A nanobody against the transposon-encoded protein TnpV

Target, TnpV from Eubacterium uniforme: MGQVGKYGLLWLNYMKENHKERYRLLWRIGRLYKVACQVHEEAWEMLDEIMEKRLAKHLPEDPSSTMKMWRLREEAKQIGEEMVLRDVVYRSR

Starting nanobody (VHH): EVQLVESGGGLVQPGGSLRLSCAASDYISSILAMGWYRQAPGKGREFVAAIDIIDFIDYADSVKGRFTISRDNSKNTVYLQMNSLRAEDTAVYYCAAYYNLGYPRLYWGQGTQVTVSS

Structure prediction before any mutation:
């Protein structure tokens, strides 16, 4: 279990704004920040997997093109973060 | 080394006020929450108030409306303003801080005595 990171903080804010009674319960029983760490770990694992899959699909065509590879990585990151926020971060726990 | 130093305790009459302070000295960027617990003679330690890294504030029902928690701009010091004090508020007040060091962990200060007596 690592530290509370970017996605853990986003999850904390999501819970505070949308599930305040659950936030308070988890806070009171001492589980809140442990769950935030788990959210961050899950979010990064999912993002890494999405990035790896999308870049692997496009790598053989033009791996030497710096500009095209940068665009592919940026697109994969944007799509991956949207999926991670929807499926991992913006959820009650 | 994590250090939490409380101050501001003392003797006060019913209806009076006191302000407690707690300063953290190390690993301040790792603090997830800070707050106060209290322990009366012969009783268990009970939650009083806390404020966390995203400004969530919580109070025990017994102190709501009478106590106010706040913190300074540097976020290394928290204050507990205690108004309308009652005899049942008599206790040792402990500062607590929840640090994100490897895994989230709670640390305690040494305590400061608050006595509410005629």
């Amino acid at each position: 279990m690592g530290q509370v990171g970017k996605y853990g903080l986003l999850w904390l804010n999501y819970m505070k704004e949308n599930h305040k009674e659950r936030y308070r319960l988890l806070w009171r029983i001492g589980r809140l920040y442990k769950v935030a760490c788990q959210v961050h770990e899950e979010a990064w694992e999912m993002l890494d997997e999405i990035m790896e899959k999308r870049l692997a699909k496009h790598l053989p065509e033009d791996p030497s093109s710096t500009m095209k590879m940068w665009r592919l990585r940026e697109e994969a990151k944007q799509i991956g973060e949207e999926m991670v926020l929807r499926d991992v971060v913006y959820r009650s726990r | 080394e994590v250090q939490l130093v409380e101050s501001g305790g003392g003797l006060v009459q019913p209806g009076g006020s006191l302000r407690l302070s707690c300063a953290a000295s190390d690993y301040i960027s790792s603090i997830l929450a800070m707050g106060w617990y209290r322990q009366a003679p012969g009783k268990g330690r009970e939650f009083v108030a806390a404020i966390d890294i995203i400004d969530f504030i919580d109070y025990a029902d017994s102190v709501k409306g009478r106590f106010t928690i706040s913190r300074d701009n540097s976020k290394n010091t928290v204050y507990l303003q205690m108004n309308s004090l009652r005899a049942e508020d008599t206790a040792v007040y402990y500062c607590a801080a929840y640090y994100n060091l490897g895994y989230p962990r709670l640390y305690w200060g040494q305590g400061t005595q608050v006595t509410v007596s005629s």

The site comprises the target's N-terminal loop, Met1 to Val4, and a helical surface that includes Leu9, Leu12, Asn13, Lys16, Lys20, Tyr23, Arg24, Trp27, Tyr33 and Lys34. The starting nanobody meets it mainly through CDR2, with further contacts from CDR1, CDR3 and the framework. Residues are numbered sequentially along each chain, without an antibody numbering scheme. Every structure and outcome here is a computational prediction, and none comes from an experiment. Each mutant is made from and compared with the parent, the best design up to that point.

Mutant 1. D52M with F56Y is predicted to destabilize the complex severely. In the parent's CDR2, Asp52 hydrogen-bonds to target Tyr23 and Tyr33, while Phe56 lies against target Tyr23, Arg24 and Trp27. The mutant has no reliable pose, so its contacts are unknown. Methionine is a poor substitute for a carboxylate as a partner for tyrosine hydroxyls, which may explain the result, though the hydroxyl added at 56 could contribute.

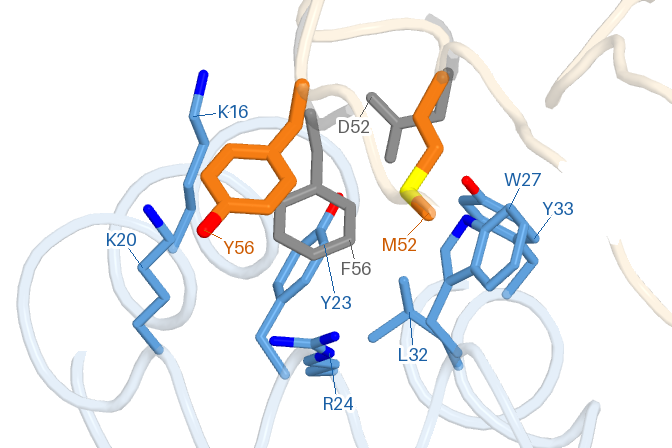
F56Y and D52M laid onto the parent's pose near target Tyr23, Arg24, Trp27 and Tyr33, with old side chains gray, new ones orange and target residues blue. Only one of the repeated predictions is pictured each time, with dashes for its possible hydrogen bonds; the text follows the consensus of the predictions, so the two can differ.

Mutant 2. L32I with A33Y leaves predicted affinity essentially unchanged. In CDR1, Ile32 rests on target Tyr33 as leucine did, and the binder's new Tyr33 packs against that same ring, which alanine only grazed. The added aromatic contact brings no evident net benefit, and the parent is retained.

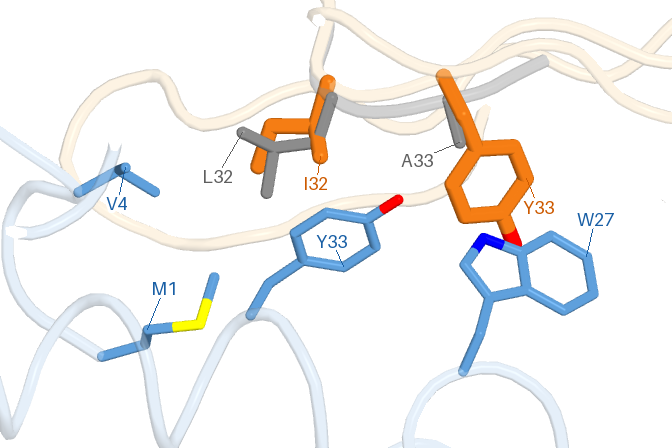
L32I and A33Y with target Met1, Val4, Trp27 and Tyr33.

Mutant 3. D52Y with G102W is predicted to bind far more weakly. The parent's Asp52 bonds to both target tyrosines, and Gly102 in CDR3 only brushes target Met1. No dependable pose emerges. A ring at 52 may crowd the tyrosines while removing their carboxylate partner, and tryptophan may not suit a loop position held by flexible glycine.

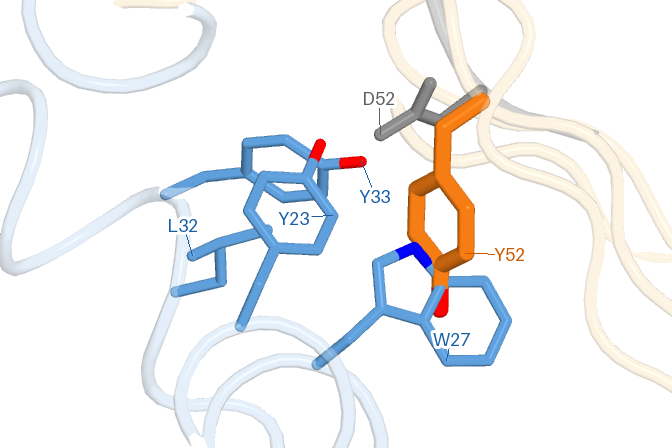
D52Y laid onto the parent's pose among target Tyr23, Trp27, Leu32 and Tyr33.

Mutant 4. For D52P with D55G, predicted affinity is much lower. Binder Asp55 has only marginal contact with target Lys16, so the more obvious loss is the hydrogen bonding of Asp52, which the proline side chain cannot supply. Proline and glycine could also reshape CDR2, but the modelled placement is too uncertain to tell.

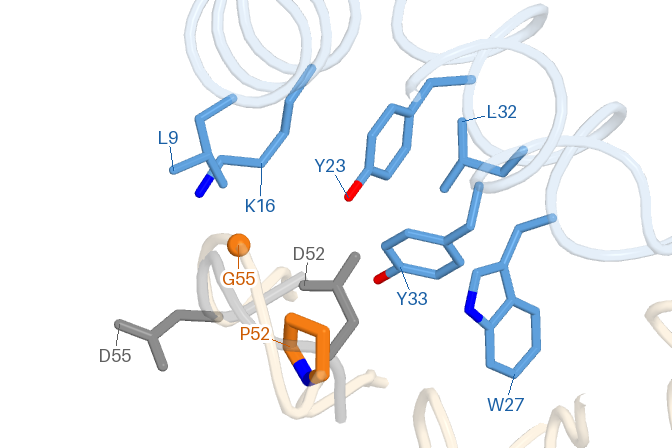
D52P and D55G near target Lys16, Tyr23, Trp27 and Tyr33.

Mutant 5. A33F with I54Q is far inferior by the score. In the parent, Ile54 of CDR2 nestles among target Leu12, Asn13, Lys16 and Tyr23, and its backbone hydrogen-bonds to Lys16. The mutant cannot be placed with confidence. Since mutant 2 accommodates a ring at binder position 33, suspicion falls on glutamine, whose polar amide may suit this largely nonpolar contact poorly.

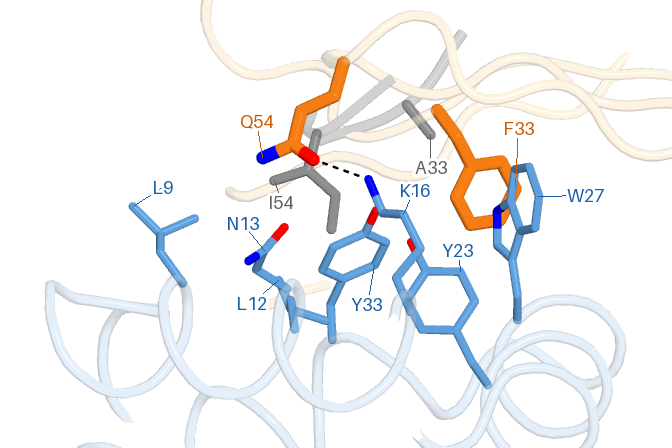
I54Q and A33F with target Leu12, Asn13, Lys16, Tyr23 and Tyr33.

Mutant 6. F56V with Y103W is predicted to diminish binding sharply. The parent's Phe56 spans target Tyr23, Arg24 and Trp27, whereas Tyr103 in CDR3 makes no consistent contact. No credible pose is obtained. Short, branched valine probably cannot cover the surface that the ring does, although an indirect effect of Trp103 on its loop remains possible.

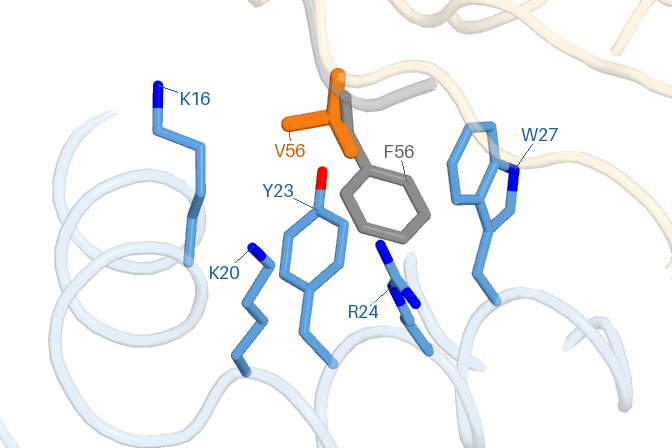
F56V beside target Lys16, Lys20, Tyr23, Arg24 and Trp27.

Mutant 7. I54V with P104I is predicted to stabilize the complex. Val54 no longer packs against target Lys16 but keeps the backbone hydrogen bond to it and the contacts with Leu12, Asn13 and Tyr23. In CDR3, Pro104 reached only target Met1, while Ile104 also reaches Tyr33 and Lys34. Binder Phe56 now meets Lys16, and binder Ala33 settles against target Tyr33. The wider hydrophobic coverage at 104 is a plausible cause, though neither substitution is tested alone. This mutant becomes the parent.

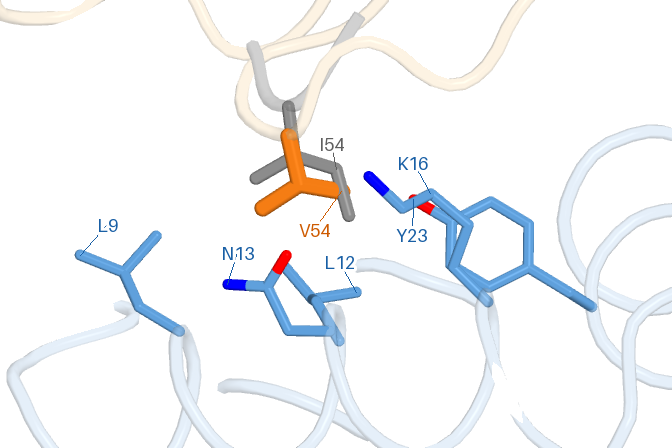
I54V among target Leu9, Leu12, Asn13, Lys16 and Tyr23.

Mutant 8. D52Y with D55W is predicted to weaken binding greatly. In the new parent, Asp52 packs on target Tyr33 in addition to bonding with it and Tyr23, and Asp55 remains at the fringe of target Lys16. Replacing both acids with large aromatics leaves no trustworthy pose. The result echoes mutant 3, which shares D52Y.

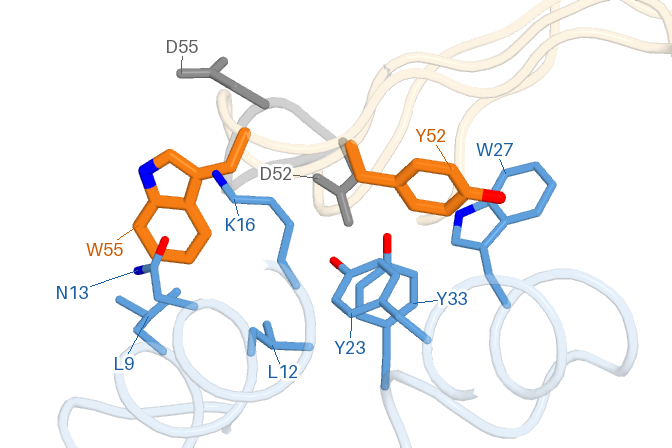
D52Y and D55W laid onto the parent's pose near target Lys16, Tyr23, Trp27 and Tyr33.

Mutant 9. D52Y with Y98N gives much lower predicted affinity. Tyr98 of CDR3 only skims target Gly30 and Tyr33 in the parent, so it has little direct contact to lose. Again the complex is not confidently modelled. Similar results with different partner substitutions point to the replacement of Asp52 as the likely common cause.

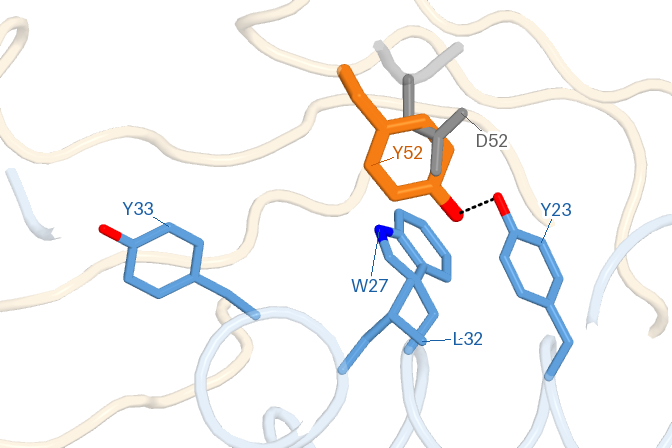
D52Y with target Tyr23, Trp27, Leu32 and Tyr33.

Mutant 10. L32I with V54F is inferior by the score. Ile32 preserves the contact with target Tyr33. Phe54 keeps the backbone bond to target Lys16 and gains packing on Leu9 and Lys16, but loses Tyr23. Binder Ile53 leaves target Leu9, and Asp52 loses both its hydrogen bond and its packing with target Tyr33. New contacts between binder Asn100 and target Val4, including a hydrogen bond to its backbone, do not appear to compensate. The larger ring may be displacing CDR2 from its seat.

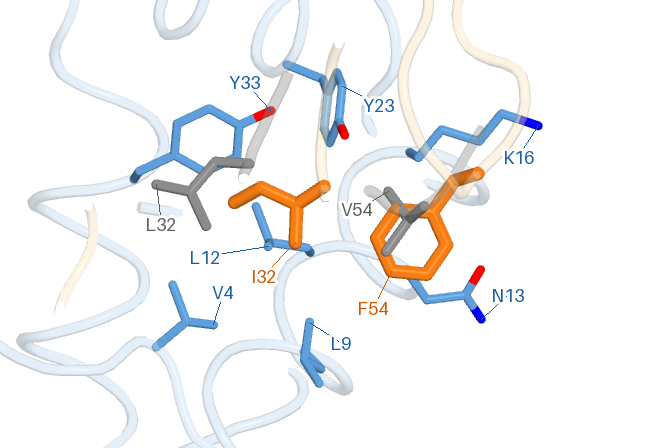
V54F and L32I with target Leu9, Leu12, Asn13, Lys16, Tyr23 and Tyr33.

Mutant 11. A50M with D58E is predicted to bind more tightly. Both positions lie in CDR2. Met50 packs on target Trp27 as alanine did, but offers the indole a longer nonpolar side chain. Glu58 retains the salt bridges to target Arg24 and Arg28 and the packing on Arg24, and now also touches Trp27. Binder Ala33 loses its packing on target Tyr33, and the backbone of binder Tyr59 no longer bonds to Arg28. Fuller burial of Trp27 may outweigh these losses. Both substitutions are carried forward in the new parent.

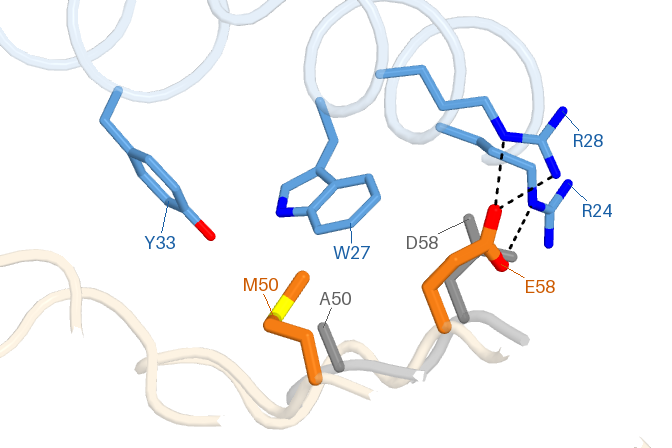
D58E and A50M with target Arg24, Trp27, Arg28 and Tyr33.

Mutant 12. Y98L with L106R is predicted to boost binding. Tyr98 has no steady contact in the parent, whereas Leu98 packs on target Tyr33, suggesting that a compact aliphatic group fits better beside this ring. Position 106, also in CDR3, makes no lasting contact as either leucine or arginine, so the contacts do not reveal its contribution. The gain comes despite the loss of the salt bridge from binder Glu58 to target Arg28. This mutant replaces the parent.

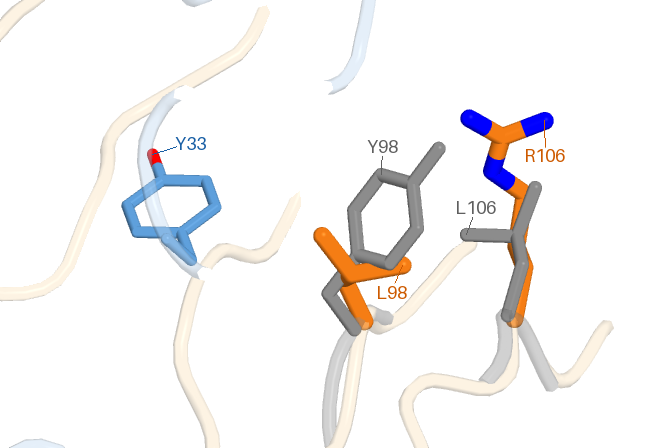
Y98L and L106R with target Tyr33.

Mutant 13. F56A with N100Q lowers predicted affinity. The parent's Phe56 now lies against target Lys16, Lys20, Tyr23 and Arg24, and alanine retains only Lys16 and Tyr23. In CDR3, Gln100 hydrogen-bonds to the backbone of target Gly2 just as asparagine did, but the main-chain bond between binder Gly102 and target Met1 disappears. Uncovering the aliphatic stems of Lys20 and Arg24 is a likely cost. Alanine still permits a pose, so small size alone is unlikely to explain mutant 6.

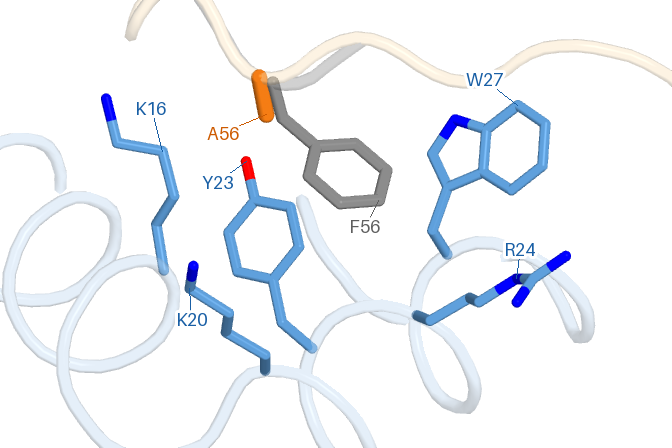
F56A beside target Lys16, Lys20, Tyr23, Arg24 and Trp27.

Mutant 14. D52N with F56V is predicted to destabilize the complex markedly. Asparagine matches the size of Asp52 but lacks its charge and may be a weaker acceptor for the target's tyrosines. Valine removes the ring that covers target Lys20 and Arg24. No reliable pose is found, but F56V also occurs in mutant 6, so this result cannot show whether asparagine alone would be tolerated.

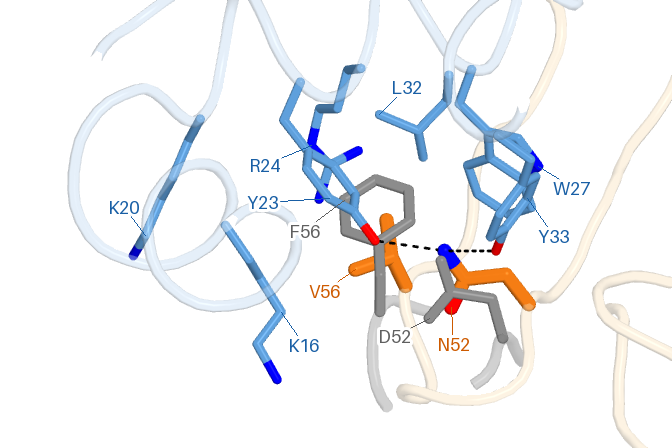
F56V and D52N with target Lys16, Lys20, Tyr23, Arg24 and Tyr33.

Mutant 15. L32Q with F56Y is predicted to bind more weakly. Gln32 still contacts target Tyr33, though with a more polar side chain than leucine. Tyr56 keeps target Lys16 and Tyr23 but loses Lys20 and Arg24, and the bond from binder Gly102 to target Met1 is absent. An aromatic ring at 56 thus does not guarantee the same packing. Its hydroxyl may shift it, or Gln32 may share the responsibility.

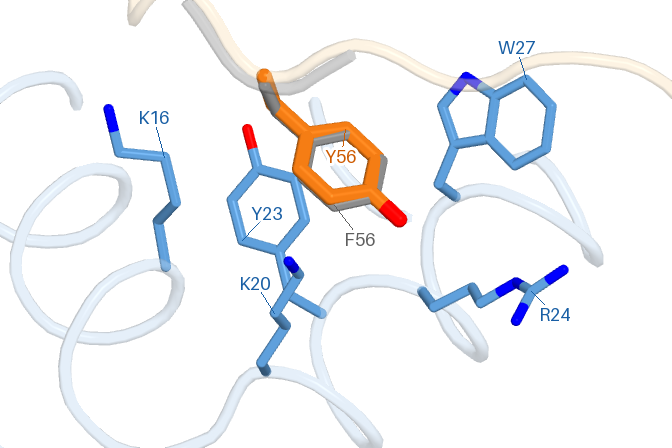
F56Y beside target Lys16, Lys20, Tyr23, Arg24 and Trp27.

Mutant 16. F56W with N100Q is about level with the parent by the score. Trp56 preserves the packing on target Lys16, Lys20, Tyr23 and Arg24, and Gln100 keeps the bond to target Gly2, while binder Gly102 and Ile104 both lose their contacts with target Met1. This mutant differs from mutant 13 only at 56, so tryptophan is favored over alanine there, probably for its broader coverage. The parent is unchanged.

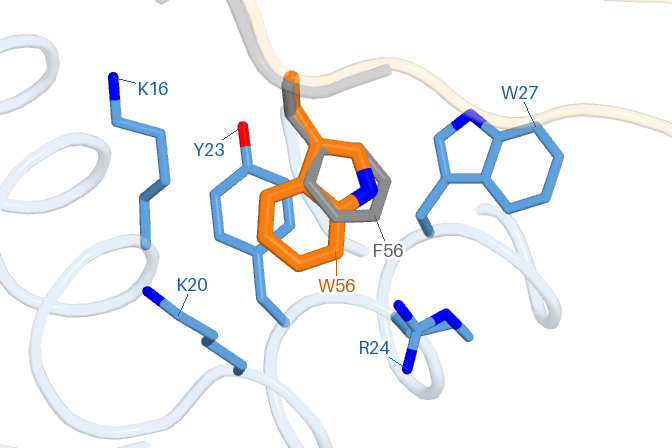
F56W beside target Lys16, Lys20, Tyr23, Arg24 and Trp27.

Mutant 17. With D52R and F56Y, predicted affinity falls steeply. Arginine puts a long, positive side chain where Asp52 accepts hydrogen bonds from target Tyr23 and Tyr33, on a surface already rich in basic residues. The pose is unresolved. Because Tyr56 is compatible with a defined pose in mutant 15, Arg52 is the more probable cause.

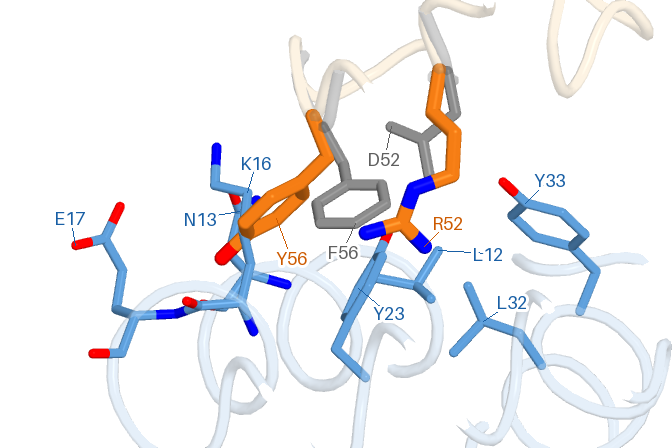
D52R and F56Y laid onto the parent's pose near target Asn13, Lys16, Tyr23 and Tyr33.

The best design is mutant 12, which carries A50M, I54V, D58E, Y98L, P104I and L106R. It is far superior to the starting nanobody by the score, and its interface is predicted with confidence.

Final nanobody: EVQLVESGGGLVQPGGSLRLSCAASDYISSILAMGWYRQAPGKGREFVAMIDIVDFIEYADSVKGRFTISRDNSKNTVYLQMNSLRAEDTAVYYCAALYNLGYIRRYWGQGTQVTVSS

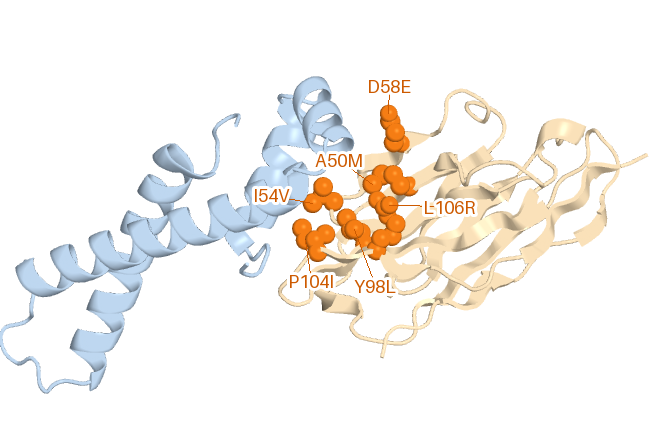
The final complex, with the target pale blue, the binder pale orange and side chains that differ from the start shown as orange spheres.

Against TnpV, the predictions favor a CDR2 centered on Asp52, whose small carboxylate links target Tyr23 and Tyr33. Beside it, they favor Ile53 on target Leu9 and Leu12, a modest aliphatic residue such as valine at 54, and phenylalanine or tryptophan at 56 to cover target Lys16, Lys20, Tyr23 and Arg24. Target Trp27 is served by framework Phe47, Met50 and Glu58, the last also pairing with target Arg24. Target Tyr33 is best surrounded by aliphatic side chains at binder positions 32, 98 and 104, while Asn100 and Gly102 hold the backbone of the target's N-terminal loop.

The predictions disfavor replacing Asp52, placing glutamine or phenylalanine at 54, and placing alanine, valine or possibly tyrosine at 56. Because the substitutions come in pairs, most of these single-position preferences remain inferences.